# Binding the loops and strands of a DUF1905 domain

A tryptophan on a loop, bringing both a broad aromatic face and a hydrogen-bond donor, was the most distinctive residue of this site on a DUF1905 domain-containing protein from Actinomycetota. Around it lay phenylalanines, prolines, polar strand residues and lysines.

Target: MDRYTVTAEVWLHPGEAGWHFVTLPSQVADQVRARNEGSGKPFGSVPARIELGGSAWSTSLFPDSKRDTYLVPIKAQVRGREGIEDGDEVTLTIVLR

Starting binder, an 80-residue minibinder: QSQEEKDFEELIEAAKEFIEEAMRIRNIEEKKEALEDIMDKFARKNAGRSPKFKKAVYKFYMGLYLLIEEYDAEEEEENQ

Co-folded model of the target and the binder:
């Protein structure tokens, strides 16, 4: 399956860069990992198209191997357009590329 | 400063010219791919390093990737 809908909390990564992420629920992360087996991408990142509210953009899902999941970056342009802040719950659609 | 920290700094210095060349690529997706290729080569050469060292390499790569997404988006808005 290449398309997943997730509702999750946006959180601010500690540090000065201001990165914001959504963490994939474990069932979705397991499906993404199984689908991504043998892709050959460095570091295990997974290219994806993200849809959130009225916005859509391309990024990668970044492994968080300690928590056995993936992080979805929510870039500042999208946060500004959609009114998203740290702690907000969002629903997003992930389309694996 | 530990030897591992010095080795990491030397890795970044050795990668610097390649990273700078990649960052001059104008197409955002091509730039990301070039960065991935460079960092993959350095990560593979250092596969025998500690988990801490390899995590530092990964975080450095992710930071540059996300910087590309933020910087190029701002330029696109300014050009309109």
């Amino acid at each position: 399956m290449d398309r997943y809908t997730v509702t999750a909390e946006v959180w601010l990564h500690p540090g000065e860069a201001g990165w914001h992420f959504v963490t994939l629920p474990s069932q979705v992360a397991d499906q993404v990992r199984a689908r991504n087996e043998g892709s050959g991408k460095p570091f295990g990142s997974v290219p994806a198209r993200i849809e959130l509210g009225g916005s859509a953009w391309s990024t990668s899902l970044f492994p968080d191997s300690k928590r056995d999941t993936y992080l979805v970056p929510i870039k500042a342009q999208v946060r500004g357009r959609e009114g998203i802040e740290d702690g907000d719950e969002v629903t997003l659609t992930i389309v694996l590329r | 400063q530990s030897q591992e920290e010095k080795d990491f700094e030397e890795l970044i210095e050795a990668a610097k010219e390649f990273i700078e060349e990649a960052m001059r690529i104008r197409n955002i997706e091509e730039k990301k791919e070039a960065l991935e290729d460079i960092m993959d080569k350095f990560a593979r050469k250092n596969a025998g390093r500690s988990p801490k060292f390899k995590k530092a390499v990964y975080k450095f790569y992710m930071g540059l990737y996300l910087l590309i997404e933020e910087y190029d988006a701002e330029e696109e808005e300014e050009n309109q």

All structures, and all verdicts on whether a swap strengthened, weakened or preserved binding, came from computation rather than measurement. Each round altered the incumbent, the best design up to that point.

## Helix 3 across the target's face

In round 1, Tyr58Met, Glu69Asp, Ala73Asp and Glu77Ile rendered the binder less potent in the prediction. All lay in helix 3. Met58 still touched the target's Phe43, Phe62 and Pro63, but lacked the hydroxyl that had bonded to the Pro63 backbone. The shorter Asp69 lost its hydrogen bond to target Thr59, and Ile77 lost the one to target Gln77. Asp73 gained a salt bridge to target Lys75, which apparently could not offset the losses.

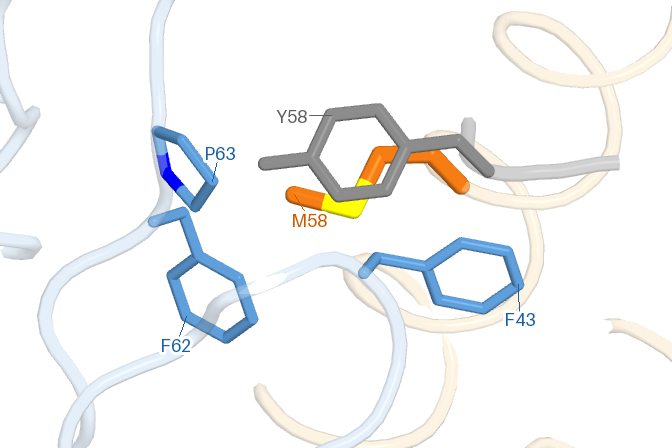
Tyr58Met beside target Phe43, Phe62 and Pro63, with the old side chain gray, the new one orange and target residues blue. Each close-up shows one of several predicted models, with close polar atoms joined by dashes; the text goes by what most predictions agree on, which may be fewer bonds.

With round 2's Tyr58Glu, Leu66Ile, Glu69Leu and Glu77Trp, the binder was expected to bind far less tightly. No reliable complex emerged. Plausibly, a charge at binder position 58 suited its nonpolar surroundings poorly, while Leu69 could not hydrogen-bond to target Thr59.

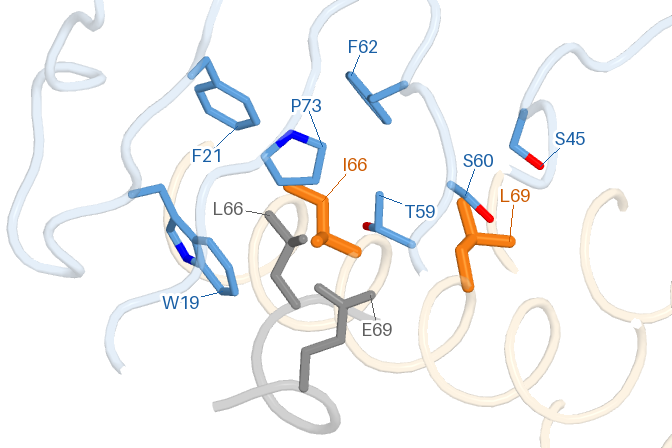
Leu66Ile and Glu69Leu near target Trp19, Phe21, Thr59 and Pro73.

Round 3 brought Met23Phe, Ala56Met, Met62Ile and Gly63Ser, and the predicted outcome was essentially no change. Binder positions 23 and 56 made no lasting contact, and 63 only grazed target Trp19. Where Met62 had reached the target's Trp19, Phe21 and Phe62, Ile62 met only Phe62, though binder Leu67 now touched Trp19. These swaps were not kept.

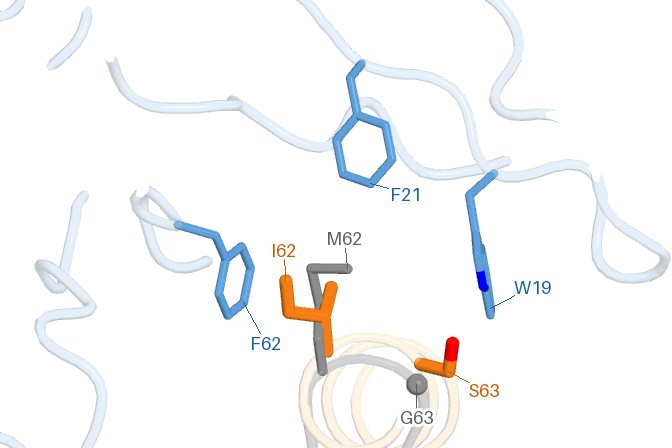
Met62Ile and Gly63Ser beside target Trp19, Phe21 and Phe62.

Round 4 tried Glu74Ala: computed binding held about steady. Neither side chain at this helix 3 position engaged the target, and the starting design remained the incumbent.

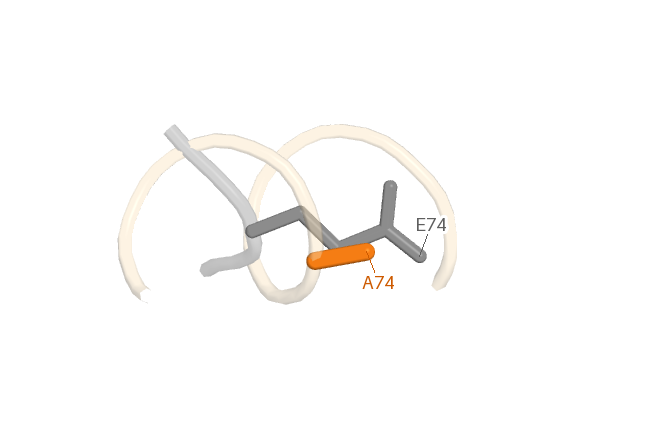
Glu74Ala, with no target residue close enough to draw.

Round 5 set Val57Ser, Met62Pro and Glu70Met against the incumbent, and modelled binding was far inferior. The variant could not be placed with confidence. Binder Val57 had touched target Phe43, and Glu70 had bonded to the backbone of target Ala76. Beyond any loss there, a proline probably disturbed helix 3 itself.

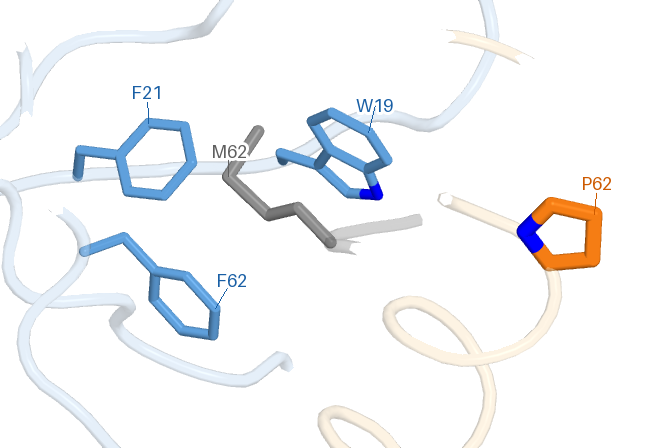
Met62Pro, laid onto the earlier pose, near target Trp19, Phe21 and Phe62.

## Helix 2 and the target's Lys41–Phe43 loop

Per the model, round 6's Glu36Asp, Asp37Lys, Phe42Ile and Glu77Arg probably enhanced recognition of the target. Asp36, in helix 2, kept the salt bridge to target Lys41 and also rested against Pro42, suggesting that the shorter acid fitted this loop well. Binder positions 37 and 42 made no lasting contact, and Arg77 gave up the bond to target Gln77. No swap could be credited alone, and all four entered the new incumbent.

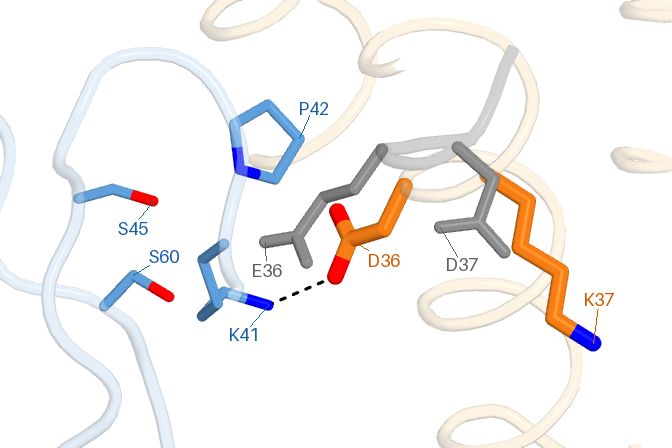
Glu36Asp and Asp37Lys near target Lys41, Pro42, Ser45 and Ser60.

In round 7, Lys32Leu, Asp36Leu and Tyr61Asp made the binder a far weaker predicted partner. Its placement became unreliable. Leu36 could not pair with target Lys41, and Asp61 put a charge where a ring had met the target's Phe43 and Phe62. Either could have been costly.

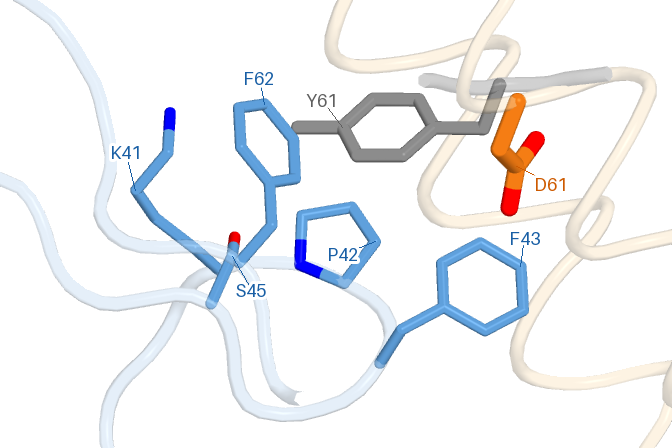
Tyr61Asp, laid onto the earlier pose, near target Pro42, Phe43 and Phe62.

## The target's aromatic patch

With Met62Ala alone in round 8, much looser binding was expected. The methionine had lain against the target's Trp19 and Phe62, and without it no convincing complex formed. A methyl group was presumably too small to fill the space beside those rings.

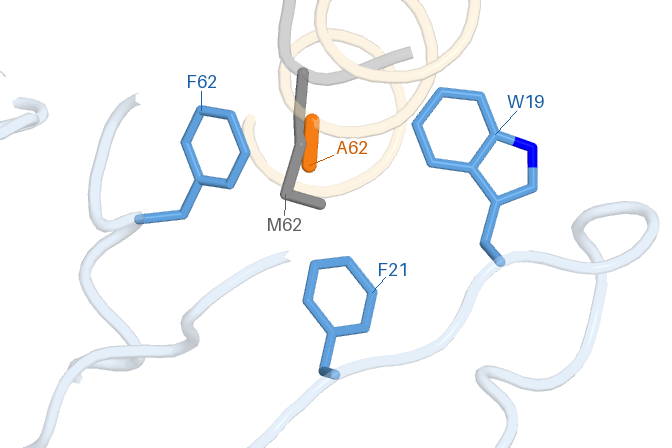
Met62Ala beside target Trp19, Phe21 and Phe62.

Round 9 introduced Met39Ala, Tyr58Phe, Tyr61Leu and Glu69Asp, and the computed result was a steep decline. Phe58 lost the bond to the target's Pro63 backbone, both it and Leu61 lost target Phe62, and Asp69 let go of target Thr59. The binder shifted, with Asp36 trading target Lys41 for hydrogen bonds to Ser45 and Ser60. Ala39 touched target Phe43, but the new contacts seemed poor replacements.

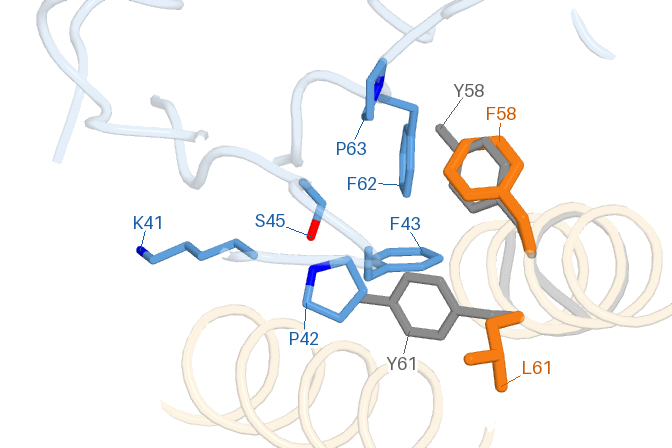
Tyr58Phe and Tyr61Leu near target Phe43, Phe62 and Pro63.

Round 10 tried Tyr58Gly, Lys59Val, Tyr61Thr and Gly63Val: predicted binding deteriorated sharply. No dependable arrangement was found. Binder positions 59 and 63 had only skimmed the target, so the likelier cause was removing both tyrosines from its Phe43 and Phe62.

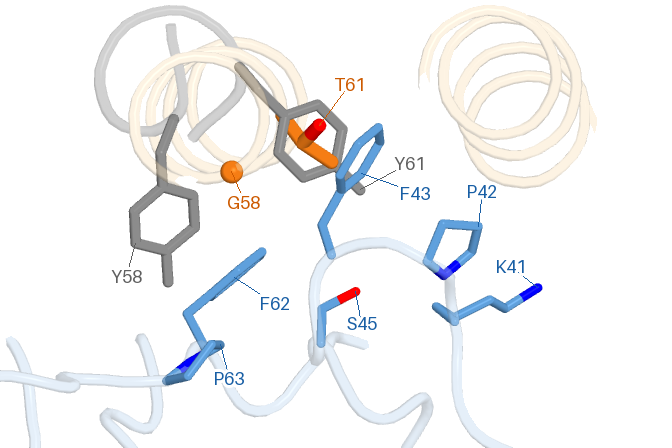
Tyr58Gly and Tyr61Thr near target Phe43, Phe62 and Pro63.

Round 11 compared Arg77His with the incumbent, and modelled binding was practically indistinguishable. Neither residue, near the binder's C-terminus, held on to the target. Arg77 stayed.

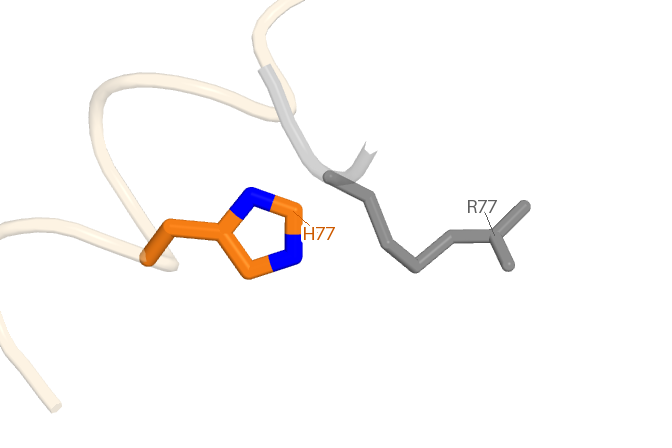
Arg77His, with the old binder laid onto the new pose and no target residue close enough to draw.

According to the model, Met62Ile by itself in round 12 probably improved recognition. Isoleucine touched the same target residues, Trp19 and Phe62, so the contacts did not explain the gain. A less flexible hydrophobic side chain may have cost less to order on binding. The swap was carried forward, although it had brought no net benefit among different companions in round 3.

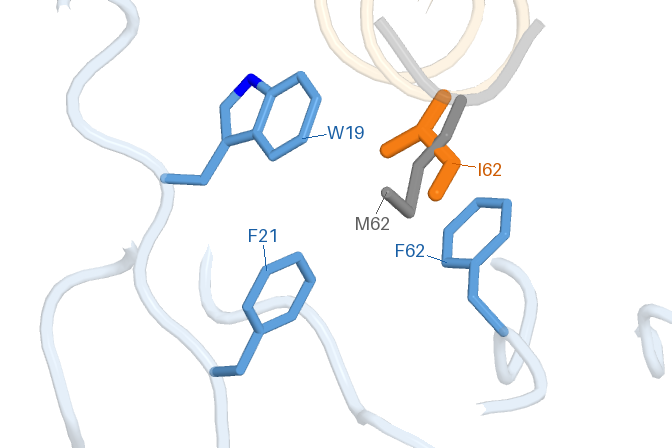
Met62Ile beside target Trp19, Phe21 and Phe62.

## The polar rim of the site

In round 13, Lys32Trp, Gly63Asn and Ala73Asp rendered the binder more potent in the prediction. Trp32, in helix 2, settled against target Ser58, which the lysine had only brushed. Asn63 hydrogen-bonded to target Trp19, and Asp73 formed a salt bridge with target Lys75 while touching Gln77. Binder Leu66 and Leu67 picked up target Phe21 and Trp19 respectively, and Glu69 bonded to target Trp57, though Ile62 lost Trp19. All three swaps joined the incumbent and shared the credit, since none was tested alone.

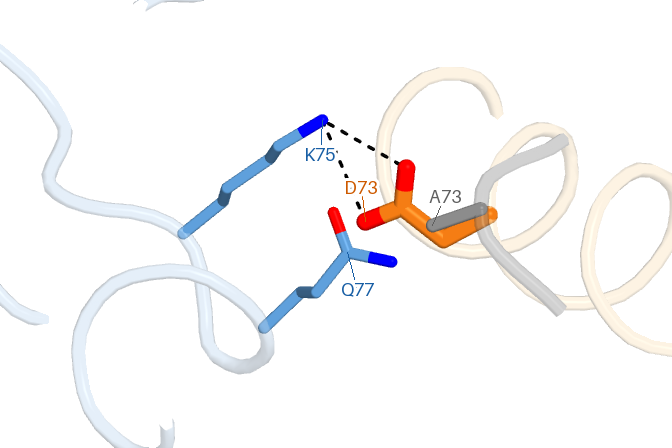
Ala73Asp beside target Lys75 and Gln77.

With round 14's Trp32Glu, Glu69His, Glu70His and Asp73Leu, the binder was expected to bind less tightly. Stripping these acids from helix 3 cost the hydrogen bonds to the target's Trp57, Thr59 and Ala76, and the salt bridge to its Lys75. The binder moved and found new salt bridges, from Glu32 to target Lys41 and Glu75 to target Arg81, which apparently did not compensate.

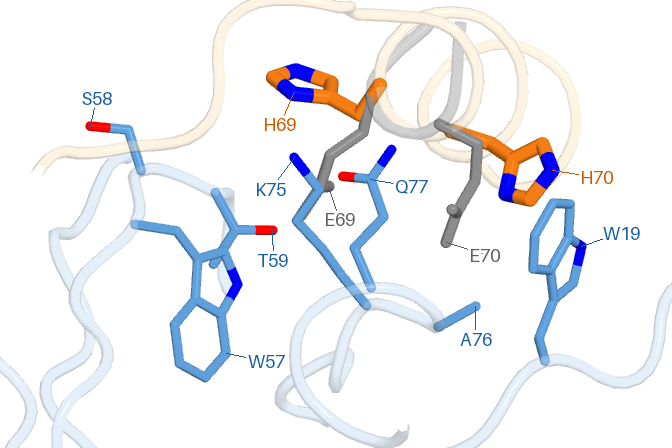
Glu69His and Glu70His near target Trp57, Thr59, Lys75 and Ala76.

Round 15 made the swaps Asp36Ser, Lys55Glu, Leu66Ala and Glu69Arg, and the predicted outcome was a large decline. The complex could not be modelled reliably. Ser36 lacked the charge for target Lys41, Ala66 lacked the bulk for the target's Trp19, Phe21 and Pro73, and Arg69 put a positive charge near its Lys75. Any of these might have contributed.

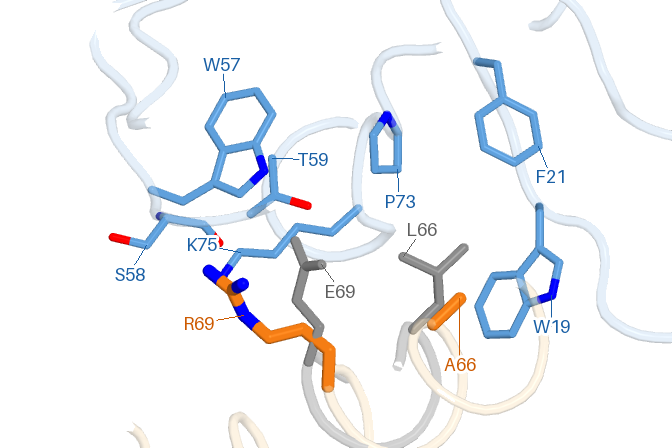
Glu69Arg and Leu66Ala, laid onto the earlier pose, near target Trp19, Phe21, Thr59 and Lys75.

## Where the loop and strands meet the binder

Round 16 tried Asp36Lys, Asp40Glu, Val57Ile and Asn63Leu: computed binding fell far below the incumbent's. Lys36 lost the target's Lys41 and Pro42, perhaps through charge repulsion. Leu63 touched target Trp19 but could not hydrogen-bond to it. Glu40 reached target Pro42 and Ile57 kept target Phe43, so the lost polar pairings were the likelier problem.

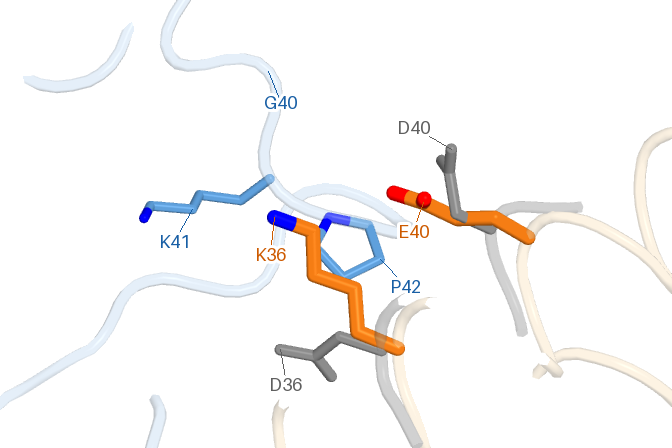
Asp36Lys and Asp40Glu beside target Gly40, Lys41 and Pro42.

Round 17 set Asp7Glu, Arg24Lys and Asp40Leu against the incumbent, and predicted binding was inferior. The first two lay in helix 1, without lasting target contact. Leu40 and binder Met39 gained contact with target Pro42, while binder Ala43 lost target Phe43. This exchange did not clearly explain the decline.

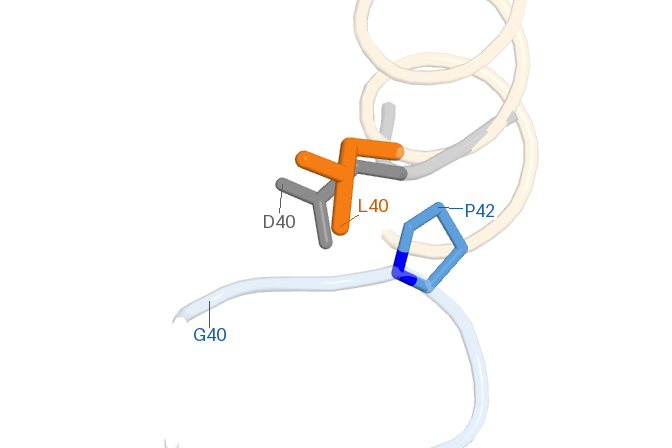
Asp40Leu beside target Gly40 and Pro42.

Per the model, Glu69Gln in round 18 probably impaired recognition. Glutamine kept the hydrogen bond to target Thr59 and the contact with Lys75, but lost the bond to Trp57. Because the side chains were nearly the same size, the result suggested that the carboxylate mattered, as a hydrogen-bond acceptor and as a negative charge near the target's lysine.

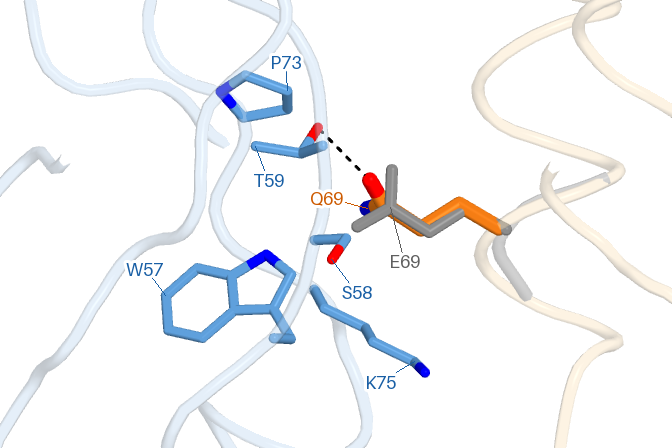
Glu69Gln near target Trp57, Thr59 and Lys75.

In round 19, Tyr61Ala left the binder far less potent in the prediction. The tyrosine had spanned the target's Pro42, Phe43 and Phe62, and no trustworthy complex remained without it. This single swap pointed to the ring as an anchor, consistent with the poor showing of variants carrying Asp, Leu or Thr there.

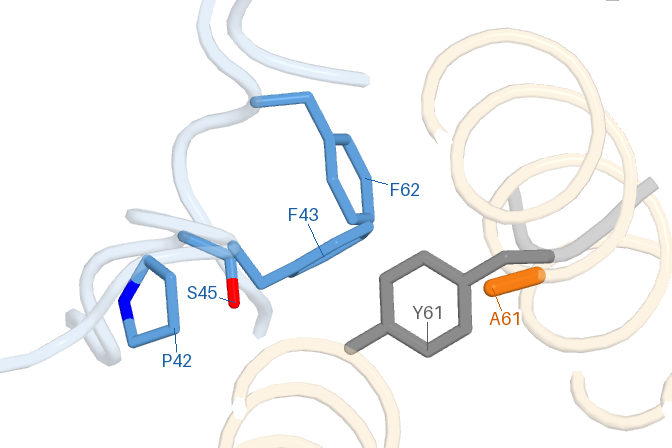
Tyr61Ala beside target Pro42, Phe43 and Phe62.

## What this target wants

The best design was the incumbent from round 13, carrying Lys32Trp, Glu36Asp, Asp37Lys, Phe42Ile, Met62Ile, Gly63Asn, Ala73Asp and Glu77Arg. It was predicted to bind far better than the start, with a confidently modelled interface.

Final binder: QSQEEKDFEELIEAAKEFIEEAMRIRNIEEKWEALDKIMDKIARKNAGRSPKFKKAVYKFYINLYLLIEEYDDEEERENQ

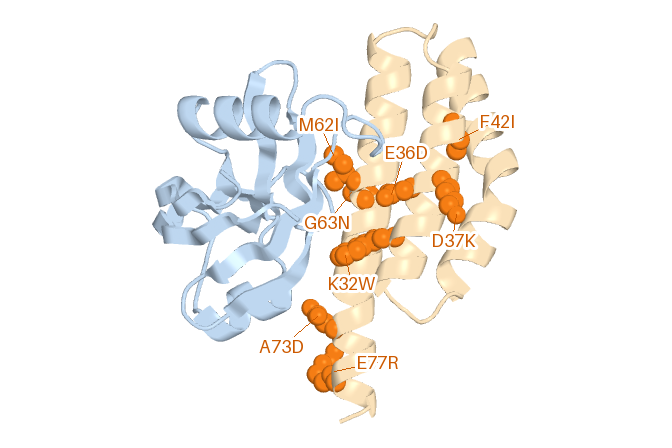
The final complex, with the target pale blue, the binder pale orange and side chains that differ from the start as orange spheres.

The predictions favored a hydrophobic core on helix 3. Binder Tyr58 and Tyr61 covered the target's Phe43 and Phe62, with Tyr58 also bonding to the Pro63 backbone. Binder position 62 needed a sizeable nonpolar side chain, with isoleucine preferred. Binder Leu66 and Leu67 met target Trp19, and Tyr65, never varied, lay across the target's Thr59, Ser60 and Phe62.

Around that core, the predictions favored acids: binder Asp36 for target Lys41, Glu69 for target Trp57 and Thr59, Glu70 for the target's Ala76 backbone, and Asp73 for target Lys75. Binder Asn63 offered target Trp19 a hydrogen bond, and Trp32 covered target Ser58. Of these, only Glu69 was tested alone. Binder positions 74 and 77 tolerated the single swaps tried there.

The predictions argued against shrinking binder residues 61 or 62 and against neutralizing Glu69. Less directly, they disfavored replacing Tyr58, placing proline within helix 3, or setting positive charges opposite the target's Lys41 and Lys75.